# Mutating a minibinder against an Activator of Hsp90 ATPase homologue

The target was an Activator of Hsp90 ATPase homologue 1/2-like C-terminal domain-containing protein from Cellvibrionales, possibly just one domain of it.

Target sequence: MISDTAVASDVVIIQAPAELVWSILVDFERYSEWNRFCPQIKSTLELGAAVEMMTDLGFGLQPQTEYMSCIEPPNKIAWSMDNKPGDPIHACRSQCITALSHDSCSYYTVDDFSGEYMPAMLEQFGVGIERGFNRCASDLKEYAEQRYQRGSA

Starting minibinder, 63 residues: MTEEEAVQLIARLTIENGIKTKEDAPSLIFEVFPEIQAKDAIVLLLKVIKELKKRGYYLRRNN

The predicted pose of the binder on its target:
């Protein structure tokens, strides 16, 4: 989904507990095992921590640094650009998990934008971001379901 | 190098290398500036597209 101010993945239904999906999202050292959108990430699970990523917006892996801005286990994690007044683009990327049952949940990811360059950025890069977010959501679903099926330990 | 100097350099190289599409232009930026942050590359590309228009050089979009 691409709106005037946001890019979001589809909502995926994951046949695994919300707590398992959360554990995967915050296990930064294992991102290379599943996340083709962001196969490399380095951070600590602390508000304000630098989140140093390699992301693929359709042009190969490029470095991106953001800052942890929300940690609400097991439902939400977010990181944001600096978002200083006058920055050309402001962004906050959220990942949201909602439990549906003991062994199922929903997930989506969304990036909310503002700033002078936001409209042109969405025009130029919005489709690539959306594709990347849908890939991330699909990869998370596959990885979580495989891990849940292999071992409930 | 200032941002304006980077804009002028990338615009020149875009023309010299015969880059015709918006989809191909980011690769040049990442080749010239391999450690550039994605957010900065996005802004740089948008400014380069504007500069190219001033020069009468129009990048087209692949479908």
């Amino acid at each position: 989904m691409i709106s005037d101010t946001a890019v979001a993945s589809d909502v995926v239904i994951i046949q695994a507990p919300a707590e398992l999906v959360w554990s995967i999202l915050v296990d930064f050292e294992r991102y290379s095992e599943w996340n083709r959108f962001c196969p490399q990430i380095k951070s600590t699970l602390e508000l304000g921590a630098a989140v140093e990523m390699m992301t693929d917006l359709g042009f190969g892996l490029q470095p991106q640094t953001e800052y942890m801005s929300c940690i609400e286990p097991p439902n939400k994690i977010a990181w944001s650009m600096d978002n200083k007044p006058g920055d050309p683009i402001h962004a906050c990327r959220s990942q949201c998990i909602t439990a549906l049952s003991h062994d199922s949940c929903s997930y989506y990811t969304v990036d909310d934008f503002s700033g002078e360059y936001m409209p042109a950025m969405l025009e130029q890069f919005g489709v690539g971001i959306e594709r990347g977010f849908n890939r991330c959501a699909s990869d998370l679903k596959e990885y979580a379901e495989q891990r849940y099926q292999r071992g409930s330990a | 190098m200032t941002e304006e100097e980077a804009v002028q350099l990338i615009a020149r190289l875009t023309i010299e290398n015969g880059i015709k599409t918006k989809e191909d232009a980011p690769s040049l930026i990442f080749e010239v500036f391999p450690e550039i942050q994605a957010k900065d590359a996005i802004v740089l590309l948008l400014k380069v597209i504007k500069e190219l228009k001033k020069r009468g050089y129009y990048l087209r979009r692949n479908n």

The site on the target combined a helical stretch (A120, M121, E123, Q124, F125), strand residues (Q62 to E66, D111) and loops (L57, F59, M81, D87 to I89, Y117). In the starting design, the binder's second helix lay against target F59, Q62 and Q124, the following loop met the target strand, and the third helix ran from that strand across a largely nonpolar patch.

All structures here were predicted, and the changes in binding came from a computational model's assessment of those interfaces, not from measurement. Every mutation was in the binder, and each mutant was made from and compared with the incumbent, the best design so far.

Mutant 1. P26A in helix 2 and Q37S in the loop together ranked lower than the starting design. Alanine still rested on target F59, but serine gave up Q37's packing on target Q64 and its hydrogen bond to the target T65 backbone. Serine may have been too short, though neither mutation was tested alone.

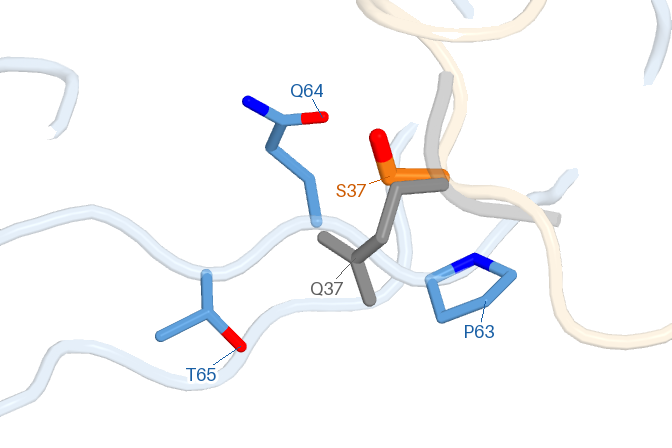
Q37S beside target P63, Q64 and T65, with the old side chain gray, the new one orange and target residues blue. Throughout, dashed lines are the polar contacts of just the one model drawn; only those that persist from model to model count as bonds in the text.

Mutant 2. K22A, in helix 2, left predicted affinity about the same and was not kept. Lysine had packed against target Q124 and made a backbone hydrogen bond to it, whereas alanine hardly reached it. Those contacts apparently contributed little.

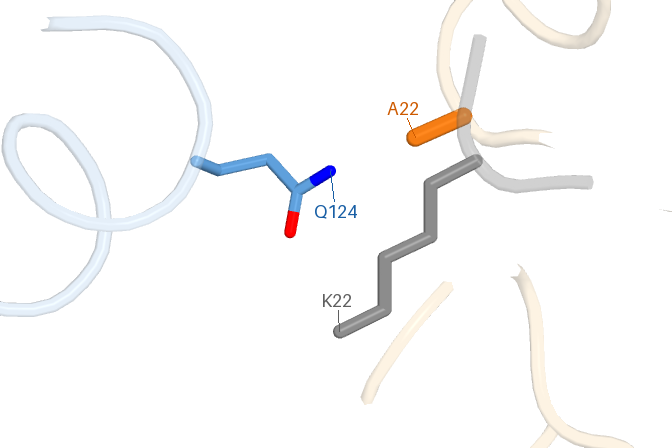
K22A next to target Q124.

Mutant 3. P26L strengthened the modelled interaction and became the incumbent. Proline and leucine both lay against target F59, so no new partner explained the gain. A longer nonpolar side chain may have covered the aromatic ring better, and leucine generally suits a helix better than proline does.

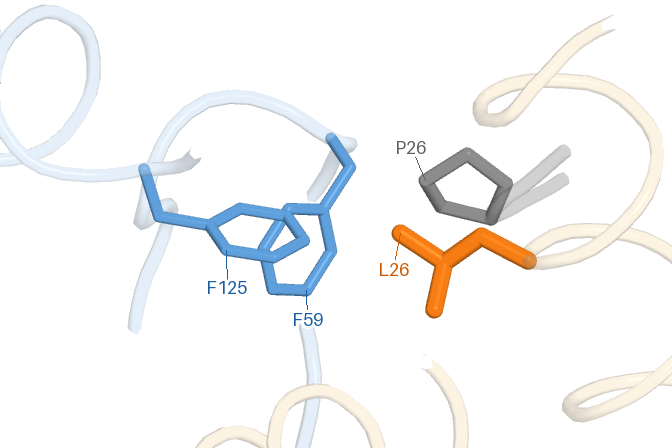
P26L with target F59 and F125.

Mutant 4. A38R, in helix 3, ranked far lower. Alanine had been tucked against target F59, with its backbone hydrogen-bonded to target P63 and Q64. The mutant could not be placed reliably on the target, so there were no new contacts to interpret. Arginine plausibly had no room in this arrangement of the interface.

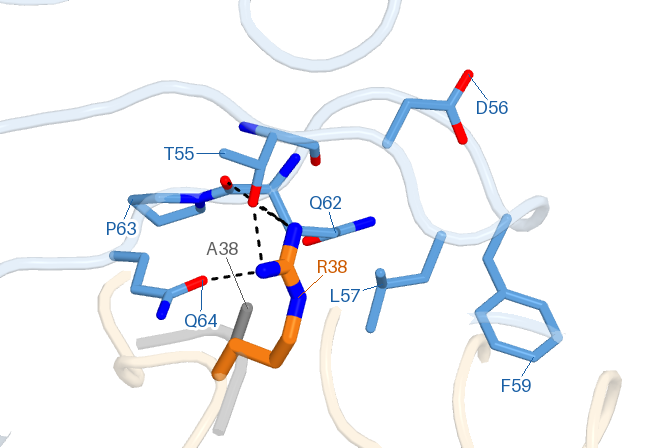
A38R among target L57, F59, Q62, P63 and Q64.

Mutant 5. Pairing the loop mutation E35N with A38R came out far behind in the prediction. Binder E35 had only grazed target P63, and again no dependable binding geometry emerged. Removing that nearby negative charge did not rescue the arginine.

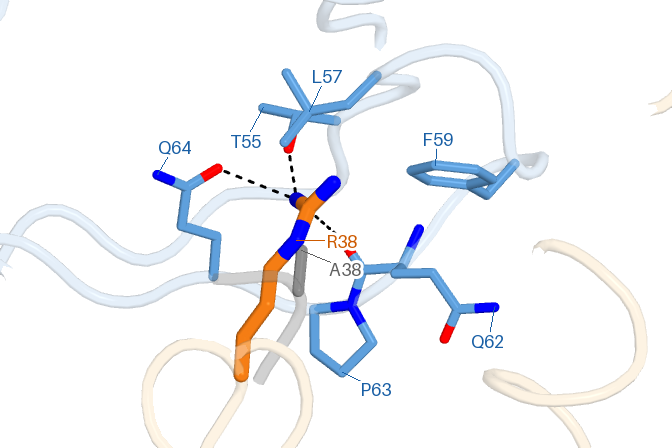
A38R in the double mutant, with target L57, F59, P63 and Q64.

Mutant 6. With L26E, predicted affinity was lower. Glutamate kept the contact with target F59, added target F125 and hydrogen-bonded to target Q124. The cost of partly burying a charge beside aromatic rings probably outweighed those additions.

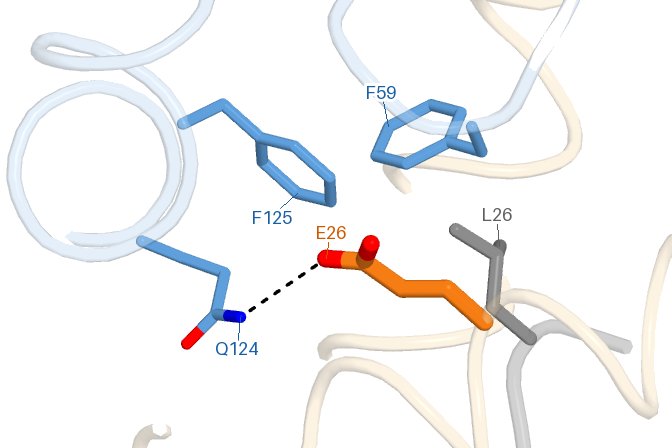
L26E near target F59, Q124 and F125.

Mutant 7. K39N, in helix 3, weakened the modelled interaction. In the incumbent, lysine formed salt bridges with target E66 and D111 and a backbone hydrogen bond to target Q64. The shorter, neutral asparagine retained only the packing on target Q64 and M81, so the lost polar contacts were a likely cause.

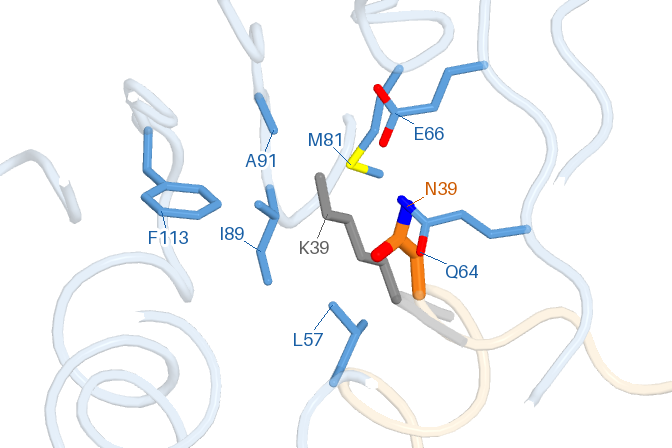
K39N with target Q64, E66, M81 and I89.

Mutant 8. F30W, in helix 2, ranked lower. Phenylalanine had touched both F59 and Q62 of the target. Tryptophan stayed on Q62 and hydrogen-bonded to it but left F59, suggesting that its larger ring system fitted this spot less well.

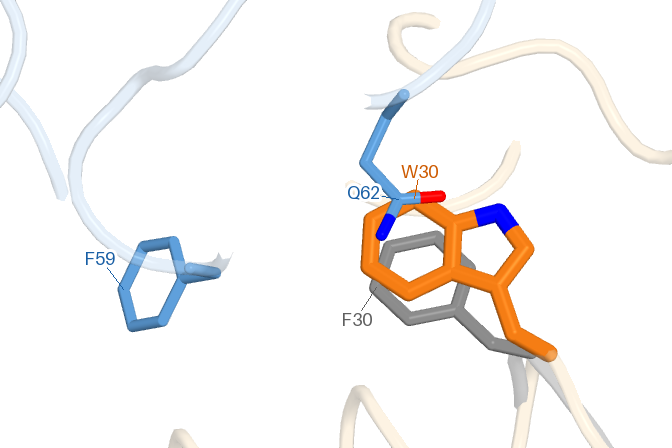
F30W beside target F59 and Q62.

Mutant 9. Predicted affinity was much lower for V43L, in helix 3. Valine had sat on target P88 and I89, while leucine kept P88 and exchanged I89 for target Y117. This loop surface may favor a compact side chain, although the contacts alone did not explain so large a drop.

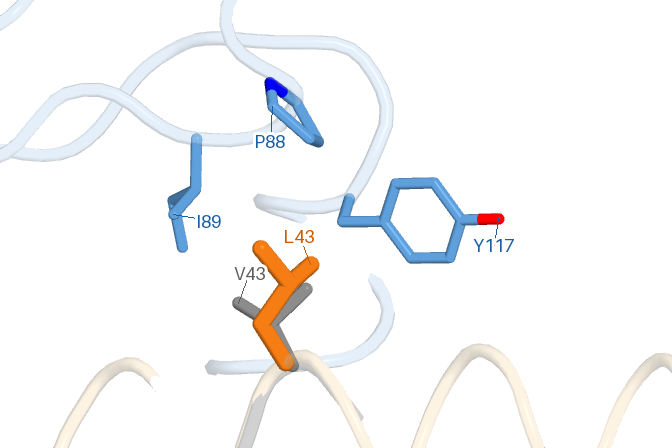
V43L against target P88, I89 and Y117.

Mutant 10. K22N came out behind in the prediction. The incumbent's lysine made only glancing contact with target Q124, and asparagine formed a hydrogen bond to it. The contacts offered no reason for the loss, but an exposed hydrogen bond often adds little because it replaces bonds to water.

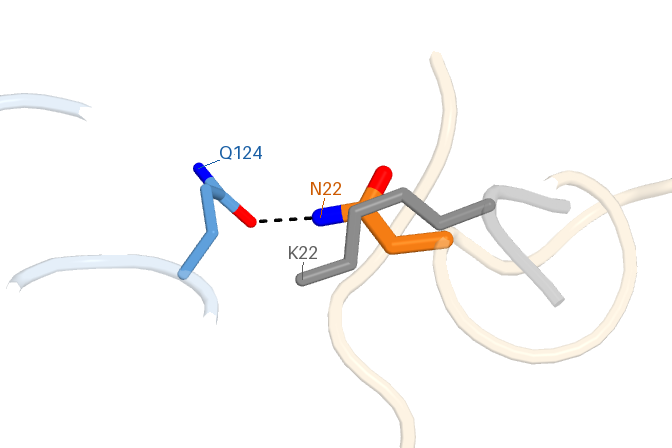
K22N next to target Q124.

Mutant 11. The modelled interaction got weaker with L26V. Valine still touched target F59, as every residue tried here had. Being shorter and less comfortable in a helix, it probably could not match leucine's fit despite being similarly nonpolar.

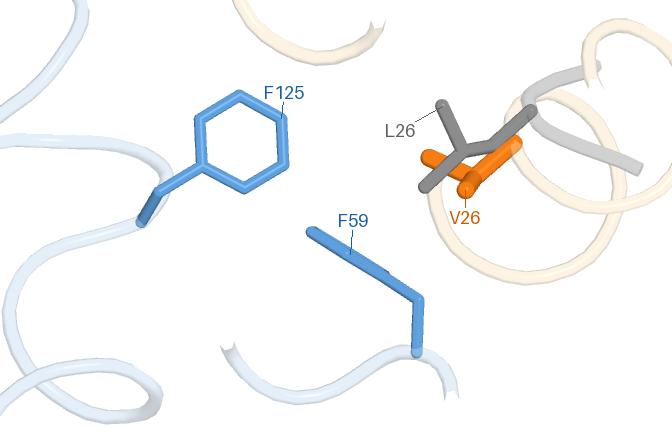
L26V with target F59 and F125.

Mutant 12. Q37K with K39Q ranked far lower. Binder position 37 lost its hold on target Q64 and T65, and position 39 lost its salt bridges and its links to Q64, keeping only target M81. The binder also shifted on the target. Loosening neighboring anchors on the strand may have let it slide, but the effect could not be assigned to either mutation.

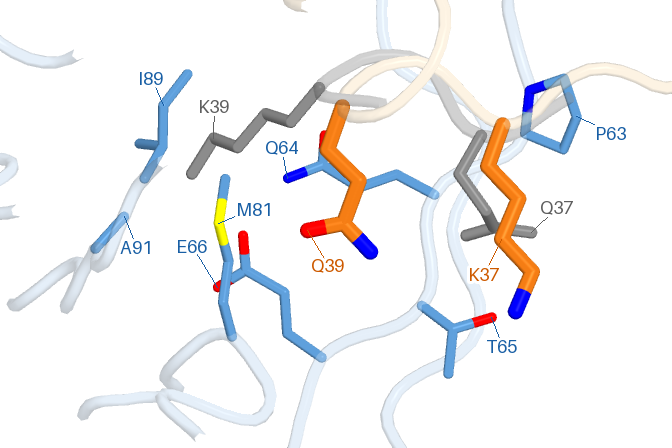
K39Q and Q37K with target P63, Q64, T65, E66 and M81.

Mutant 13. I36A, in the loop, ranked level with the incumbent, which stayed in place. Both isoleucine and alanine merely brushed target P63, so the larger side chain seemed to do little at the interface.

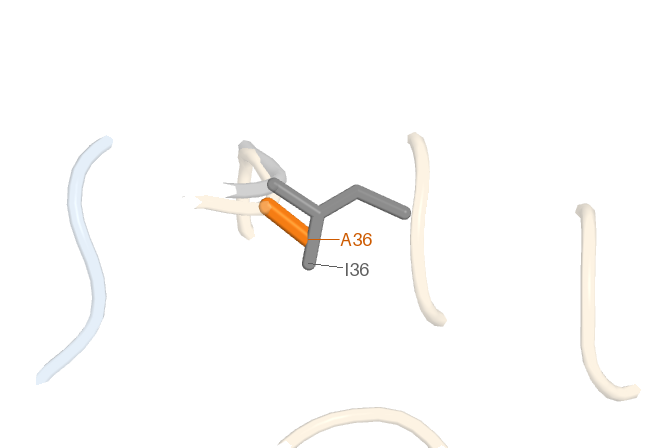
I36A, with no target residue near enough to be drawn.

Mutant 14. F30Y with K39S left predicted affinity essentially unchanged and was not carried forward. Tyrosine kept target Q62 but lost F59. Serine gave up the salt bridges yet preserved the backbone hydrogen bond to target Q64 and added another bond to it. That backbone bond was missing with asparagine and glutamine at 39, so holding Q64 may have mattered more than charge, though tyrosine could also have compensated.

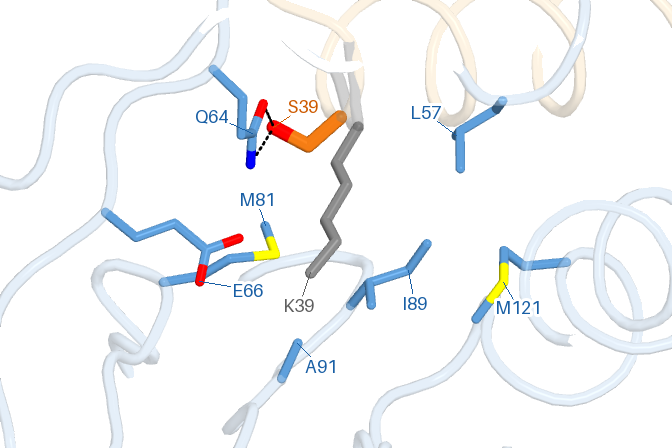
K39S among target Q64, E66, M81 and I89.

Mutant 15. I42T, in helix 3, made the modelled interaction much stronger and joined P26L in the incumbent. Isoleucine had packed against target F59, M121 and F125. Threonine kept M121, now met target I89, A120 and Q124, and hydrogen-bonded to Q124. Binder Q37 also gained a bond to the target P63 backbone. The changed partners suggest that a smaller side chain with a hydroxyl let the helix settle differently.

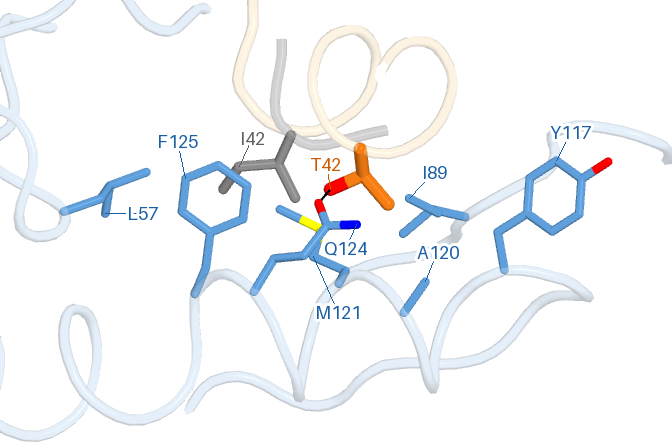
I42T with target I89, A120, M121, Q124 and F125.

Mutant 16. A38R with K39R came out ahead in the prediction, and both were kept. After I42T, binder A38 had touched only target F125, and K39 only target M81. Now R38 made the salt bridges to target E66 and D111 that K39 had once held, formed a backbone hydrogen bond to target Q64, and lay along target L57, M81, M121 and F125. Binder R39 paired with target D87, hydrogen-bonded to the target I89 backbone and added packing on P88 and I89. Arginine at 38 had fared very poorly before, so I42T may have made room for it, K39R may have helped, or both.

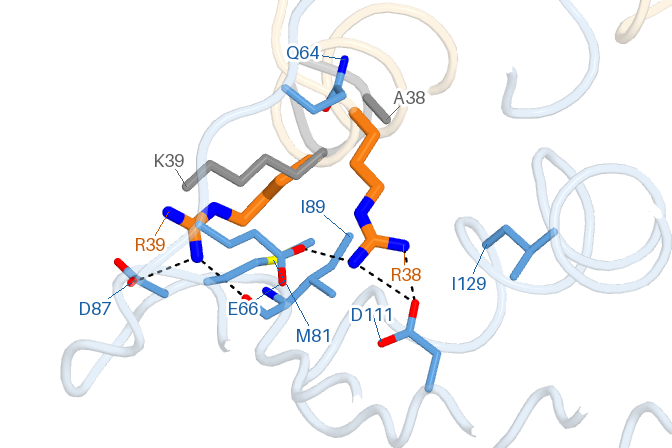
A38R and K39R with target Q64, E66, M81, D87, I89 and D111.

Mutant 17. R39H with N62H, near the binder's C terminus, lowered predicted affinity. H39 still touched target M81 and I89 but lost the D87 salt bridge and the bond to the I89 backbone. Binder I36 and R38 also lost their backbone bonds to target Q64. Position 62 had no lasting target contact either way, making the shorter, mostly neutral histidine at 39 the likelier cause, though it was not isolated.

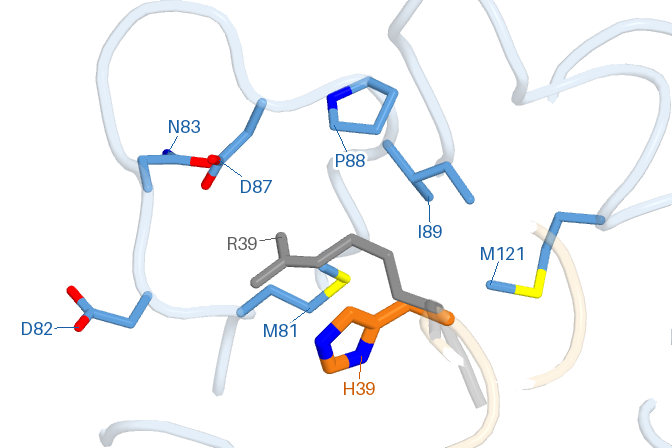
R39H beside target M81, D87, P88 and I89.

Mutant 18. The reversion R38A ranked lower. Alanine kept the backbone bond to target Q64 and the contact with target F125, but the salt bridges to target E66 and D111 and the remaining packing disappeared. This single change showed that R38 contributed in its new setting, probably through both charge and reach.

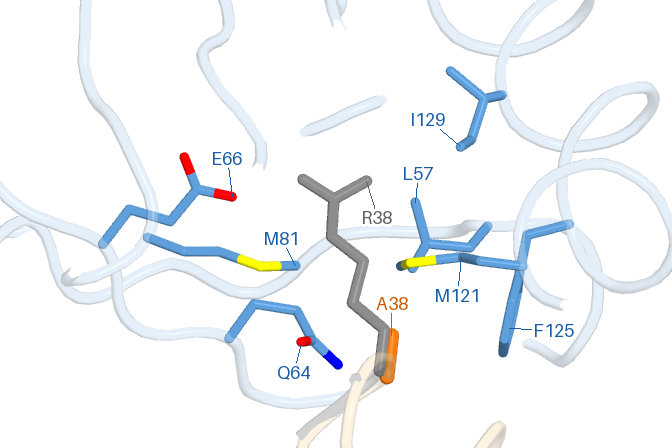
R38A with target L57, Q64, E66, M81, M121 and F125.

The best design overall was mutant 16, which carried P26L, A38R, K39R and I42T. It ranked far higher than the start, and its interface was predicted with confidence.

Final sequence: MTEEEAVQLIARLTIENGIKTKEDALSLIFEVFPEIQRRDATVLLLKVIKELKKRGYYLRRNN

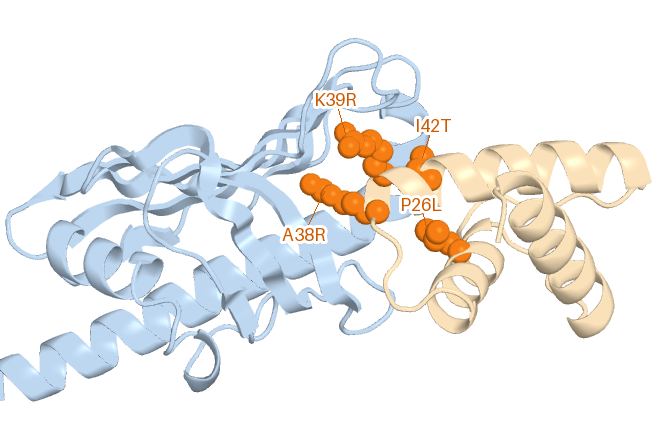
The final complex, with the target pale blue, the binder pale orange and side chains that differ from the start as orange spheres.

On the binder's second helix, the predictions favored nonpolar cover for target F59 and F125, supplied by leucine at 26 and phenylalanine at 30. In the loop, they favored glutamine at 37, hydrogen-bonded to the target strand's backbone. On the third helix, they favored a small, hydrogen-bonding threonine at 42 facing target Q124 and a compact valine at 43 on target P88. With T42 present, long positive side chains were preferred at 38 and 39, with R38 reaching target E66 and D111 and R39 reaching target D87. Binder L45 and L46 added packing but were never varied, while positions 22 and 36 tolerated alanine when tested.

The predictions disfavored glutamate or valine at binder position 26, tryptophan at 30, leucine at 43, asparagine at 22, and most changes at 37 and 39 that removed polar links to the target. They also disfavored arginine at 38 while I42 and K39 remained, so that side chain suited this target only with compatible neighbors.